# Tuning a minibinder against a DUF1127 protein from Palleronia

The target is a small DUF1127 domain-containing protein from Palleronia, and the sequence used here may be just one domain of it.

Target sequence: MAALTDIRFDTSIIARTRTAIRTHLARRAEYNRVYNELARMSQRDLDDIGVARGNIDAIAREAAAGY

The site of interest is a mostly helical surface that mixes charged and nonpolar side chains. The binder is a 94-residue helical miniprotein.

Starting binder: DDFDFEELRRRAHGRNFRRVRRAIKEALRELLRAVDRELRRHPNPELRRLRRAIVRMLRIIDNQRGGIPPSHFFVIYKVLRLQFRSIKRDLARD

Every structure and effect described here is a computational prediction, evaluated at the binding interface, and none is measured. Each mutant is built on the best design so far and compared with it. Substitutions are always in the binder, and target residues are labelled as such. The starting binder has no reliable predicted binding mode.

## 1. F5V and V79F

The predicted effect of F5V with V79F is negative. One substitution shrinks a nonpolar side chain in helix 1, and the other enlarges one in helix 4. Neither parent nor mutant docks convincingly, so there are no contacts to explain the difference.

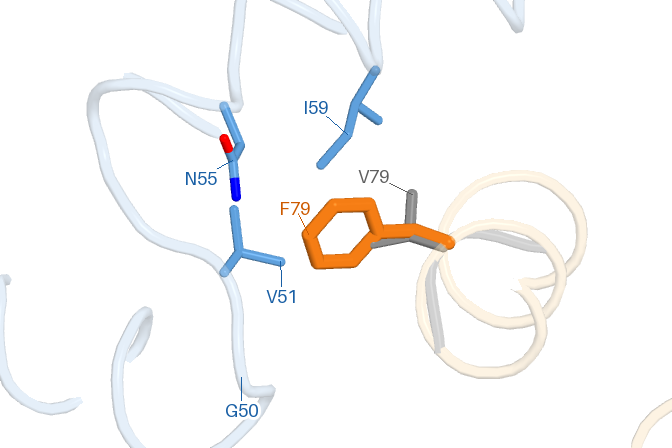
V79F near target G50, V51, N55 and I59, with the old binder overlaid on the new pose; in all close-ups the old side chain is gray, the new one orange and target residues blue. Each close-up shows one of several predicted models, with close polar atoms joined by dashes; the text follows the consensus of the predictions, so the two can differ.

## 2. Q83F

Q83F is predicted to destabilize the complex. It trades a hydrogen-bonding amide in helix 4 for an aromatic ring, but the binder's placement remains too uncertain to say why that hurts.

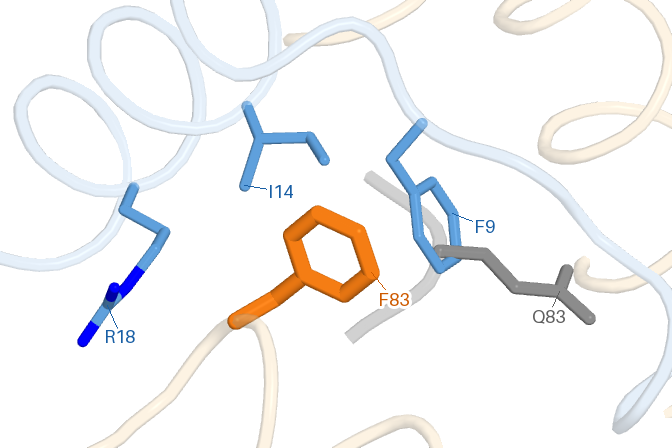
Q83F near target F9, I14 and R18, with the old binder overlaid on the new pose.

## 3. L82R

For L82R, the predicted effect is negative. A helix 4 leucine becomes long and positively charged, and no dependable binding mode emerges.

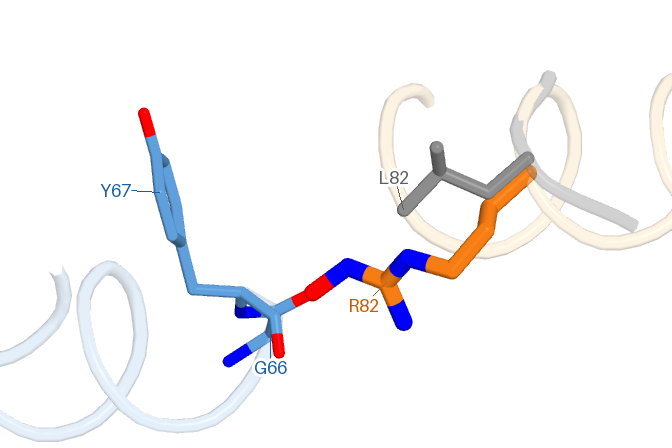
L82R near target G66 and Y67, with the old binder superimposed on the new pose.

## 4. L82N

L82N, at the same position, is predicted to destabilize the complex. Both a charged and a neutral polar replacement fare worse than leucine. That may reflect a preference for nonpolar character, though no trustworthy contacts support the idea here.

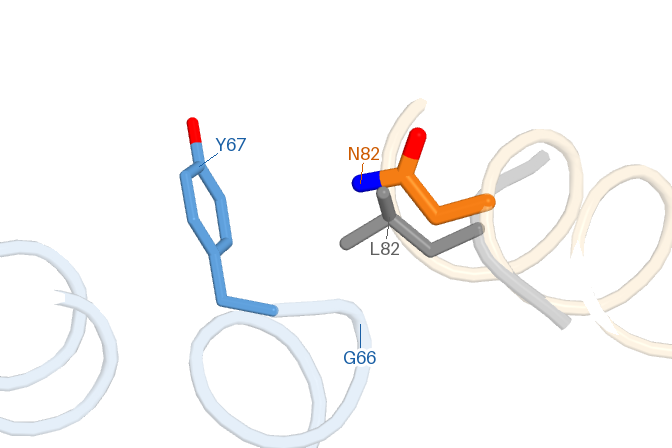
L82N near target G66 and Y67, with the old binder superimposed on the new pose.

## 5. P69L and L80Y

Together, P69L and L80Y have a negative predicted effect. The first removes a conformationally restricted proline from a loop, and the second puts a bulky phenol in helix 4. Docking is still unresolved, and their contributions cannot be separated.

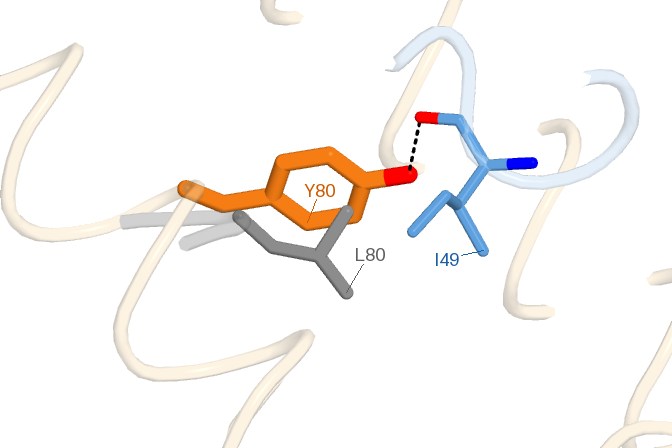
L80Y beside target I49.

## 6. H72E

H72E is predicted to destabilize the complex. It adds a negative charge to helix 4, which could be unwelcome near an acidic surface, but without a credible pose that is only a guess.

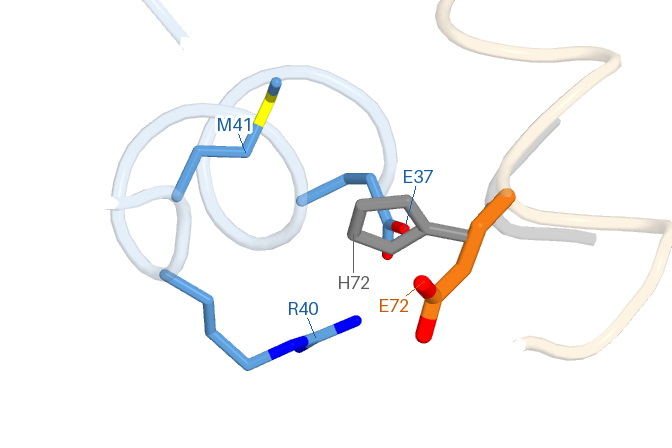
H72E with target E37, R40 and M41.

## 7. R9K and V79T

The predicted effect of combining R9K and V79T is negative. Lysine keeps the charge in helix 1, while threonine adds polarity to helix 4 with little change in shape. The binder again has no clear placement, so the cause is unknown and the starting design stays.

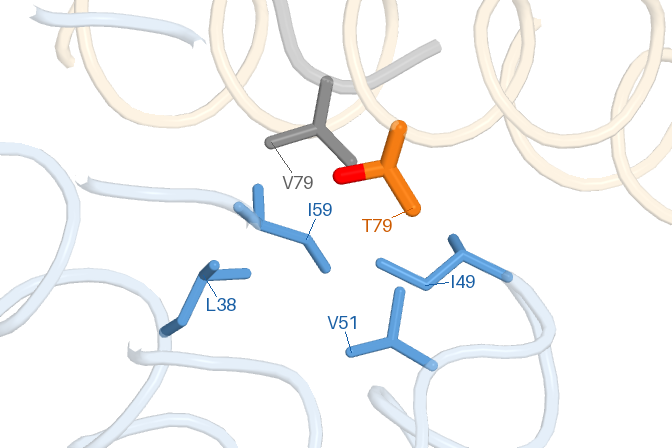
V79T among target L38, I49, V51 and I59.

## 8. A53R

A53R is predicted to stabilize the complex by a large margin. The binder now docks in a well-defined way, with R53 in helix 3 lying against target I49 and G50.

The new arginine forms no salt bridge. Its long aliphatic stem plausibly covers a patch that alanine is too short to reach, although this one contact may not explain so large a change. A53R is carried forward.

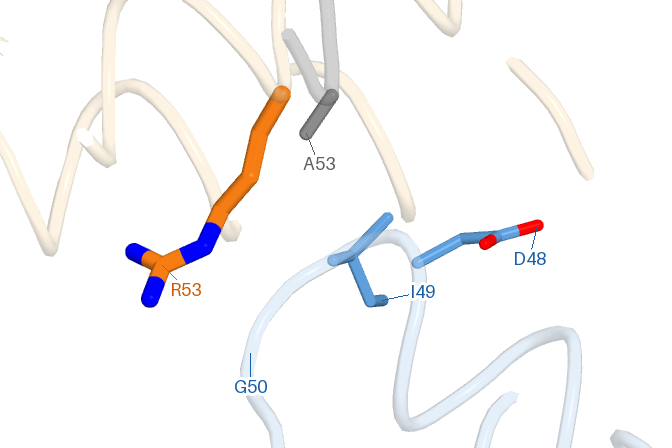
A53R with target D48, I49 and G50.

## 9. R56A

R56A has a strongly negative predicted effect. In the parent, R56 of helix 3 rests against target D48 and forms a salt bridge with it. Alanine makes no lasting contact, and binder V75 also loses touch with target R33.

The substitution does remove a positive charge close to target R44. Evidently the pairing with D48 is worth much more than relief from that repulsion.

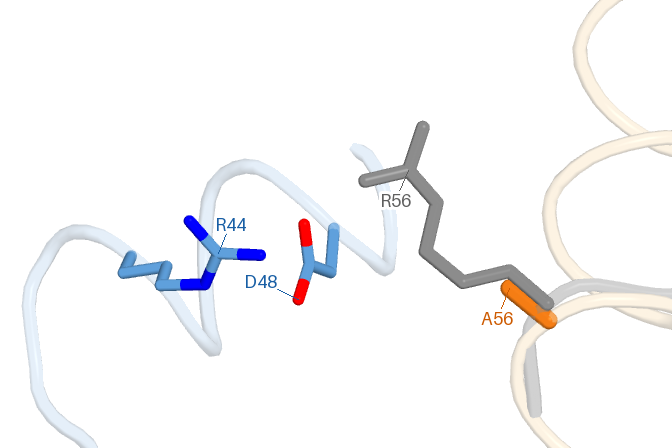
R56A with target R44 and D48.

## 10. D2I and V75W

The pair D2I and V75W is predicted to destabilize the complex severely. In the parent, D2 sits in a loop with no persistent target contact, whereas V75 in helix 4 nestles among target R33, V34, E37 and L38. The mutant loses the defined binding mode.

Tryptophan crowding a space suited to valine is the likelier cause, but neither substitution is tested alone.

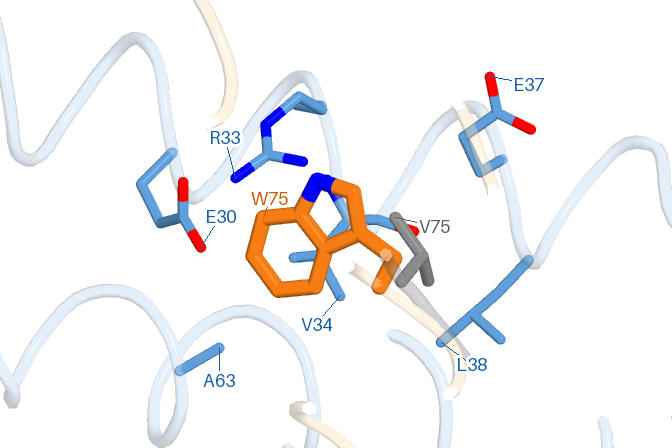
V75W near target R33, V34, E37 and L38, with the mutant overlaid on the earlier design's pose.

## 11. L80M

With L80M, the predicted effect is negative. L80 in helix 4 only grazes target I49, and methionine makes fuller contact with it. However, binder M57 loses its own contact with I49, and V75 loses target R33.

The longer side chain may simply displace a neighbor. A local gain has to be weighed against what changes across the rest of the interface.

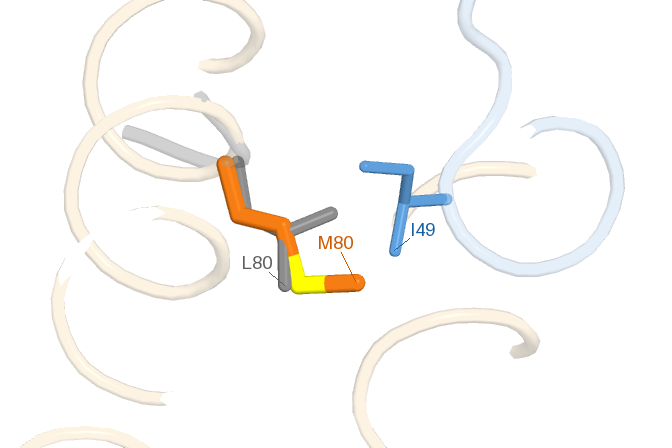
L80M beside target I49.

## 12. H72R

H72R is predicted to stabilize the complex. Histidine at this helix 4 position only contacts target M41. Arginine keeps that contact, leans against target E37 and forms salt bridges with both E37 and D45. Binder R9 also comes into contact with target R33.

Length and positive charge seem to suit this acidic patch, despite the nearby target R40. That also fits the unfavorable H72E result on the starting design. H72R joins A53R in the best design so far.

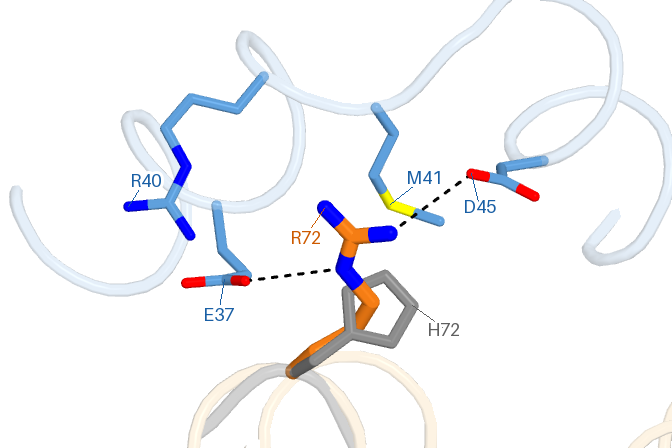
H72R with target E37, R40, M41 and D45.

## 13. V75I and K78E

Making V75I and K78E together gives a negative predicted effect. Isoleucine keeps valine's contacts with target V34, E37 and L38 and adds R33. K78, also in helix 4, originally touches target E30 and A63 and forms a salt bridge with E30.

Glutamate pairs with target R33 instead, but puts a negative charge next to E30. Binder R72 also loses its bridge to target E37. The charge reversal is a reasonable suspect, though the larger isoleucine could contribute.

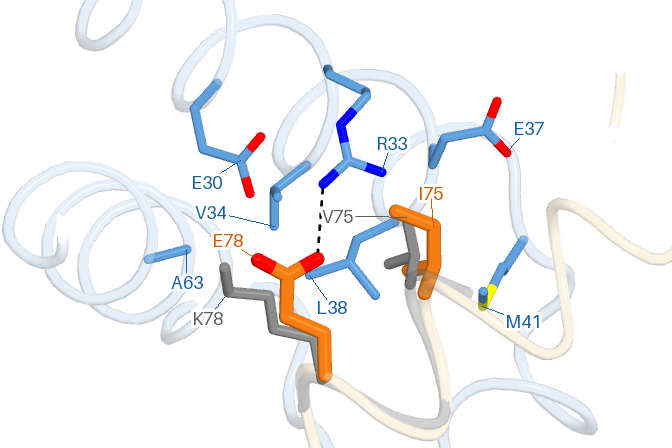
V75I and K78E with target E30, R33, V34, E37, L38 and A63.

## 14. R53S and K78H

R53S with K78H is predicted to destabilize the complex. Serine gives up arginine's packing against target I49 and G50 for a hydrogen bond to the backbone of target D48. Histidine still touches target A63, but offers E30 a hydrogen bond in place of a salt bridge.

Elsewhere, binder R9 shifts from target R33 to Y67, binder H13 contacts and hydrogen-bonds to R33, and binder R72 loses its bridge to target D45. The new hydrogen bonds apparently do not repay the lost packing and charge pairs.

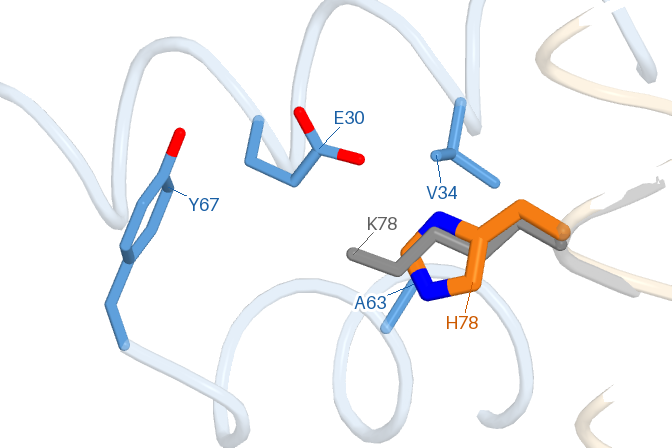
K78H with target E30, V34, A63 and Y67.

## 15. V75P and K78W

The predicted effect of V75P plus K78W is strongly negative. The binder no longer docks reliably, so neither the nonpolar contacts of V75 nor the K78 bridge to target E30 has an identifiable replacement.

Proline can disrupt helix 4, and tryptophan replaces a flexible cation with a bulky neutral ring. Either could be responsible.

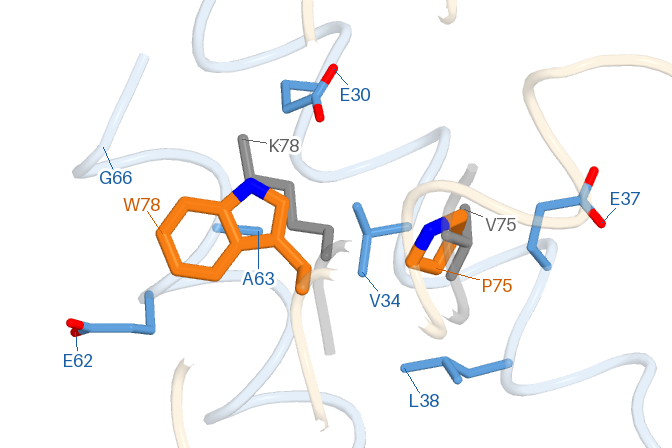
V75P and K78W with target E30, V34, E37, L38, E62 and A63.

## 16. R9Y and S71T

R9Y and S71T leave predicted stability essentially unchanged. R9 touches target R33, bringing two positive charges together, while tyrosine has no consistent target contact. In helix 4, threonine rests against target E37, which serine only brushes.

These changes may be minor or may cancel out. Neither substitution is kept.

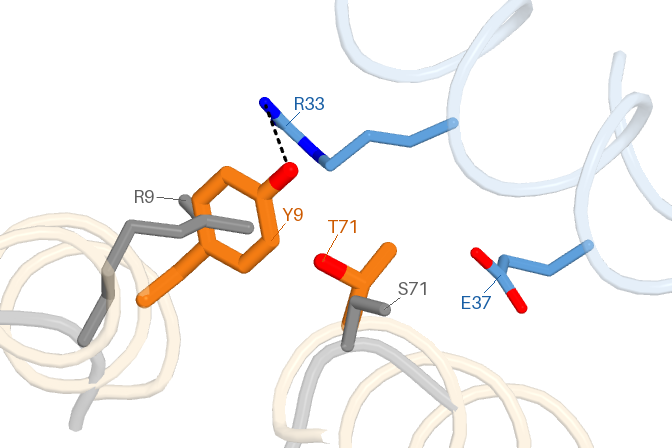
R9Y and S71T with target R33 and E37.

## 17. S71N and V79F

Combined, S71N and V79F are predicted to destabilize the complex greatly. In the parent, S71 has only a glancing contact with target E37, and V79 sits against target L38. The mutant has no convincing pose.

Phenylalanine may be too large for the space beside L38. V79F also appears in the unfavorable first mutant, but it has a partner both times, so its role remains an inference.

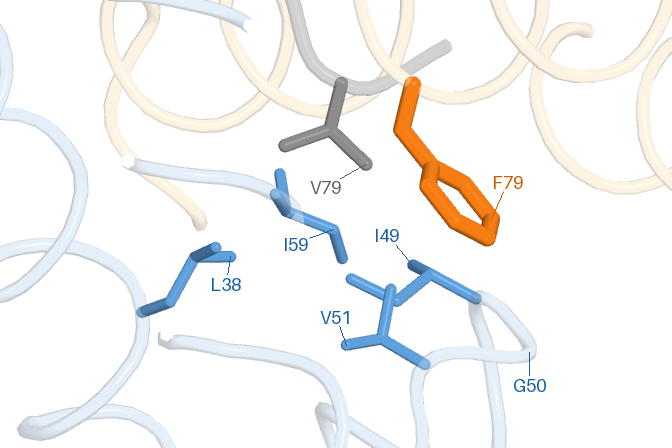
V79F among target L38, I49, G50, V51 and I59.

## 18. S71Q and F74Y

For S71Q with F74Y, the predicted effect is positive. Glutamine reaches farther than serine, lying against target R33 and E37 and hydrogen-bonding to E37. F74 has no stable target contact, whereas tyrosine touches target E30 and R33 and hydrogen-bonds to E30, presumably through its added hydroxyl.

Binder R9 leaves the like-charged target R33. Binder K78 no longer packs against target E30, but keeps the salt bridge. Both new helix 4 side chains appear to suit this charged surface, and the credit cannot be split between them. Both are carried forward.

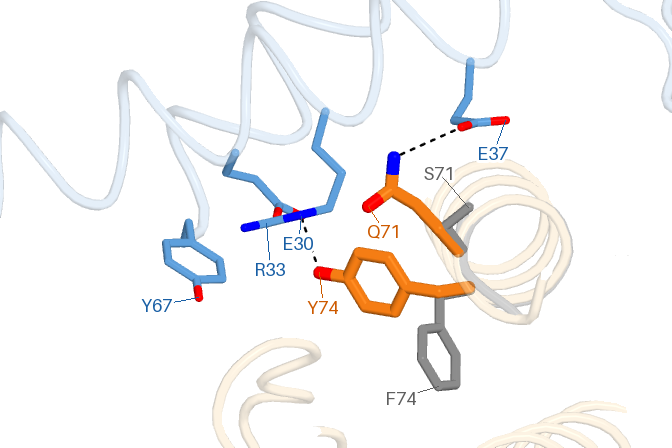
S71Q and F74Y with target E30, R33, E37 and Y67.

## 19. F5Y and E6R

The predicted effect of F5Y and E6R, both in helix 1, is about neutral. Tyrosine lies against target R33 just as phenylalanine does. Arginine gives up the E6 salt bridge with R33 and only skims target A26 and Y67.

The contacts do not show why losing that bridge costs so little. The pair is not adopted.

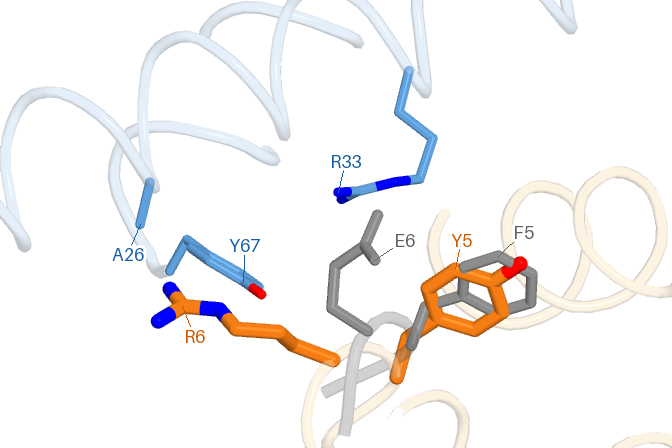
F5Y and E6R with target A26, R33 and Y67.

## The resulting design

The best design overall is mutant 18, which carries A53R, S71Q, H72R and F74Y. It has a confidently modelled interface, and its predicted binding is far better than that of the starting design.

Final binder: DDFDFEELRRRAHGRNFRRVRRAIKEALRELLRAVDRELRRHPNPELRRLRRRIVRMLRIIDNQRGGIPPQRFYVIYKVLRLQFRSIKRDLARD

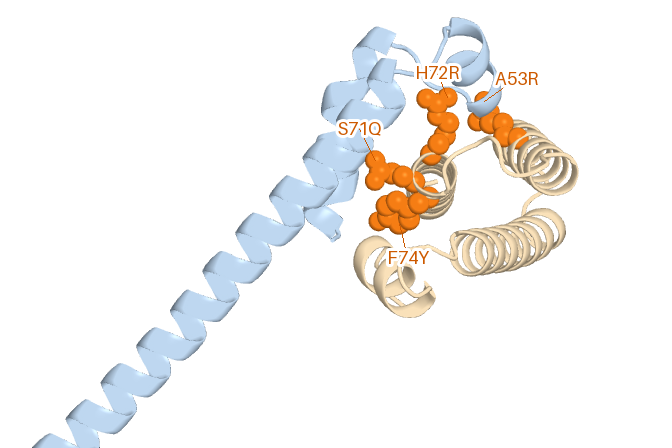
The whole final complex, with the target in pale blue, the binder in pale orange and side chains that differ from the start as orange spheres.

## What this target wants from a binder

The predictions favor a nonpolar center surrounded by side chains that complement the target's acids. Helix 4 supplies most of that center: binder V75 and V79 meet target L38, V75 also covers V34, and binder I76 contacts target M41 and I49. Binder L82 lies against target E62 and A63. From helix 3, binder M57 and the long side chain of R53 help cover target I49.

Around this center, the models favor positive charge, with binder R56 facing target D48, R72 facing E37 and D45, and K78 facing E30. Single substitutions support the arginines at 56 and 72, while the case for K78 rests on double mutants. Binder Q71 and Y74, favored as a pair, add hydrogen bonds to target E37 and E30.

Binder R89 also pairs with target E62, and binder Q83 hydrogen-bonds to the backbone of target I49. Binder F5 and E6 engage target R33, although helix 1 seems more tolerant of change.

The predictions argue against shortening R56, placing an acid at 72 or putting methionine at 80. With less certainty, because the substitutions come in pairs, they also disfavor serine at 53, loss of the positive charge at 78, large aromatics at 75 or 79, and proline at 75.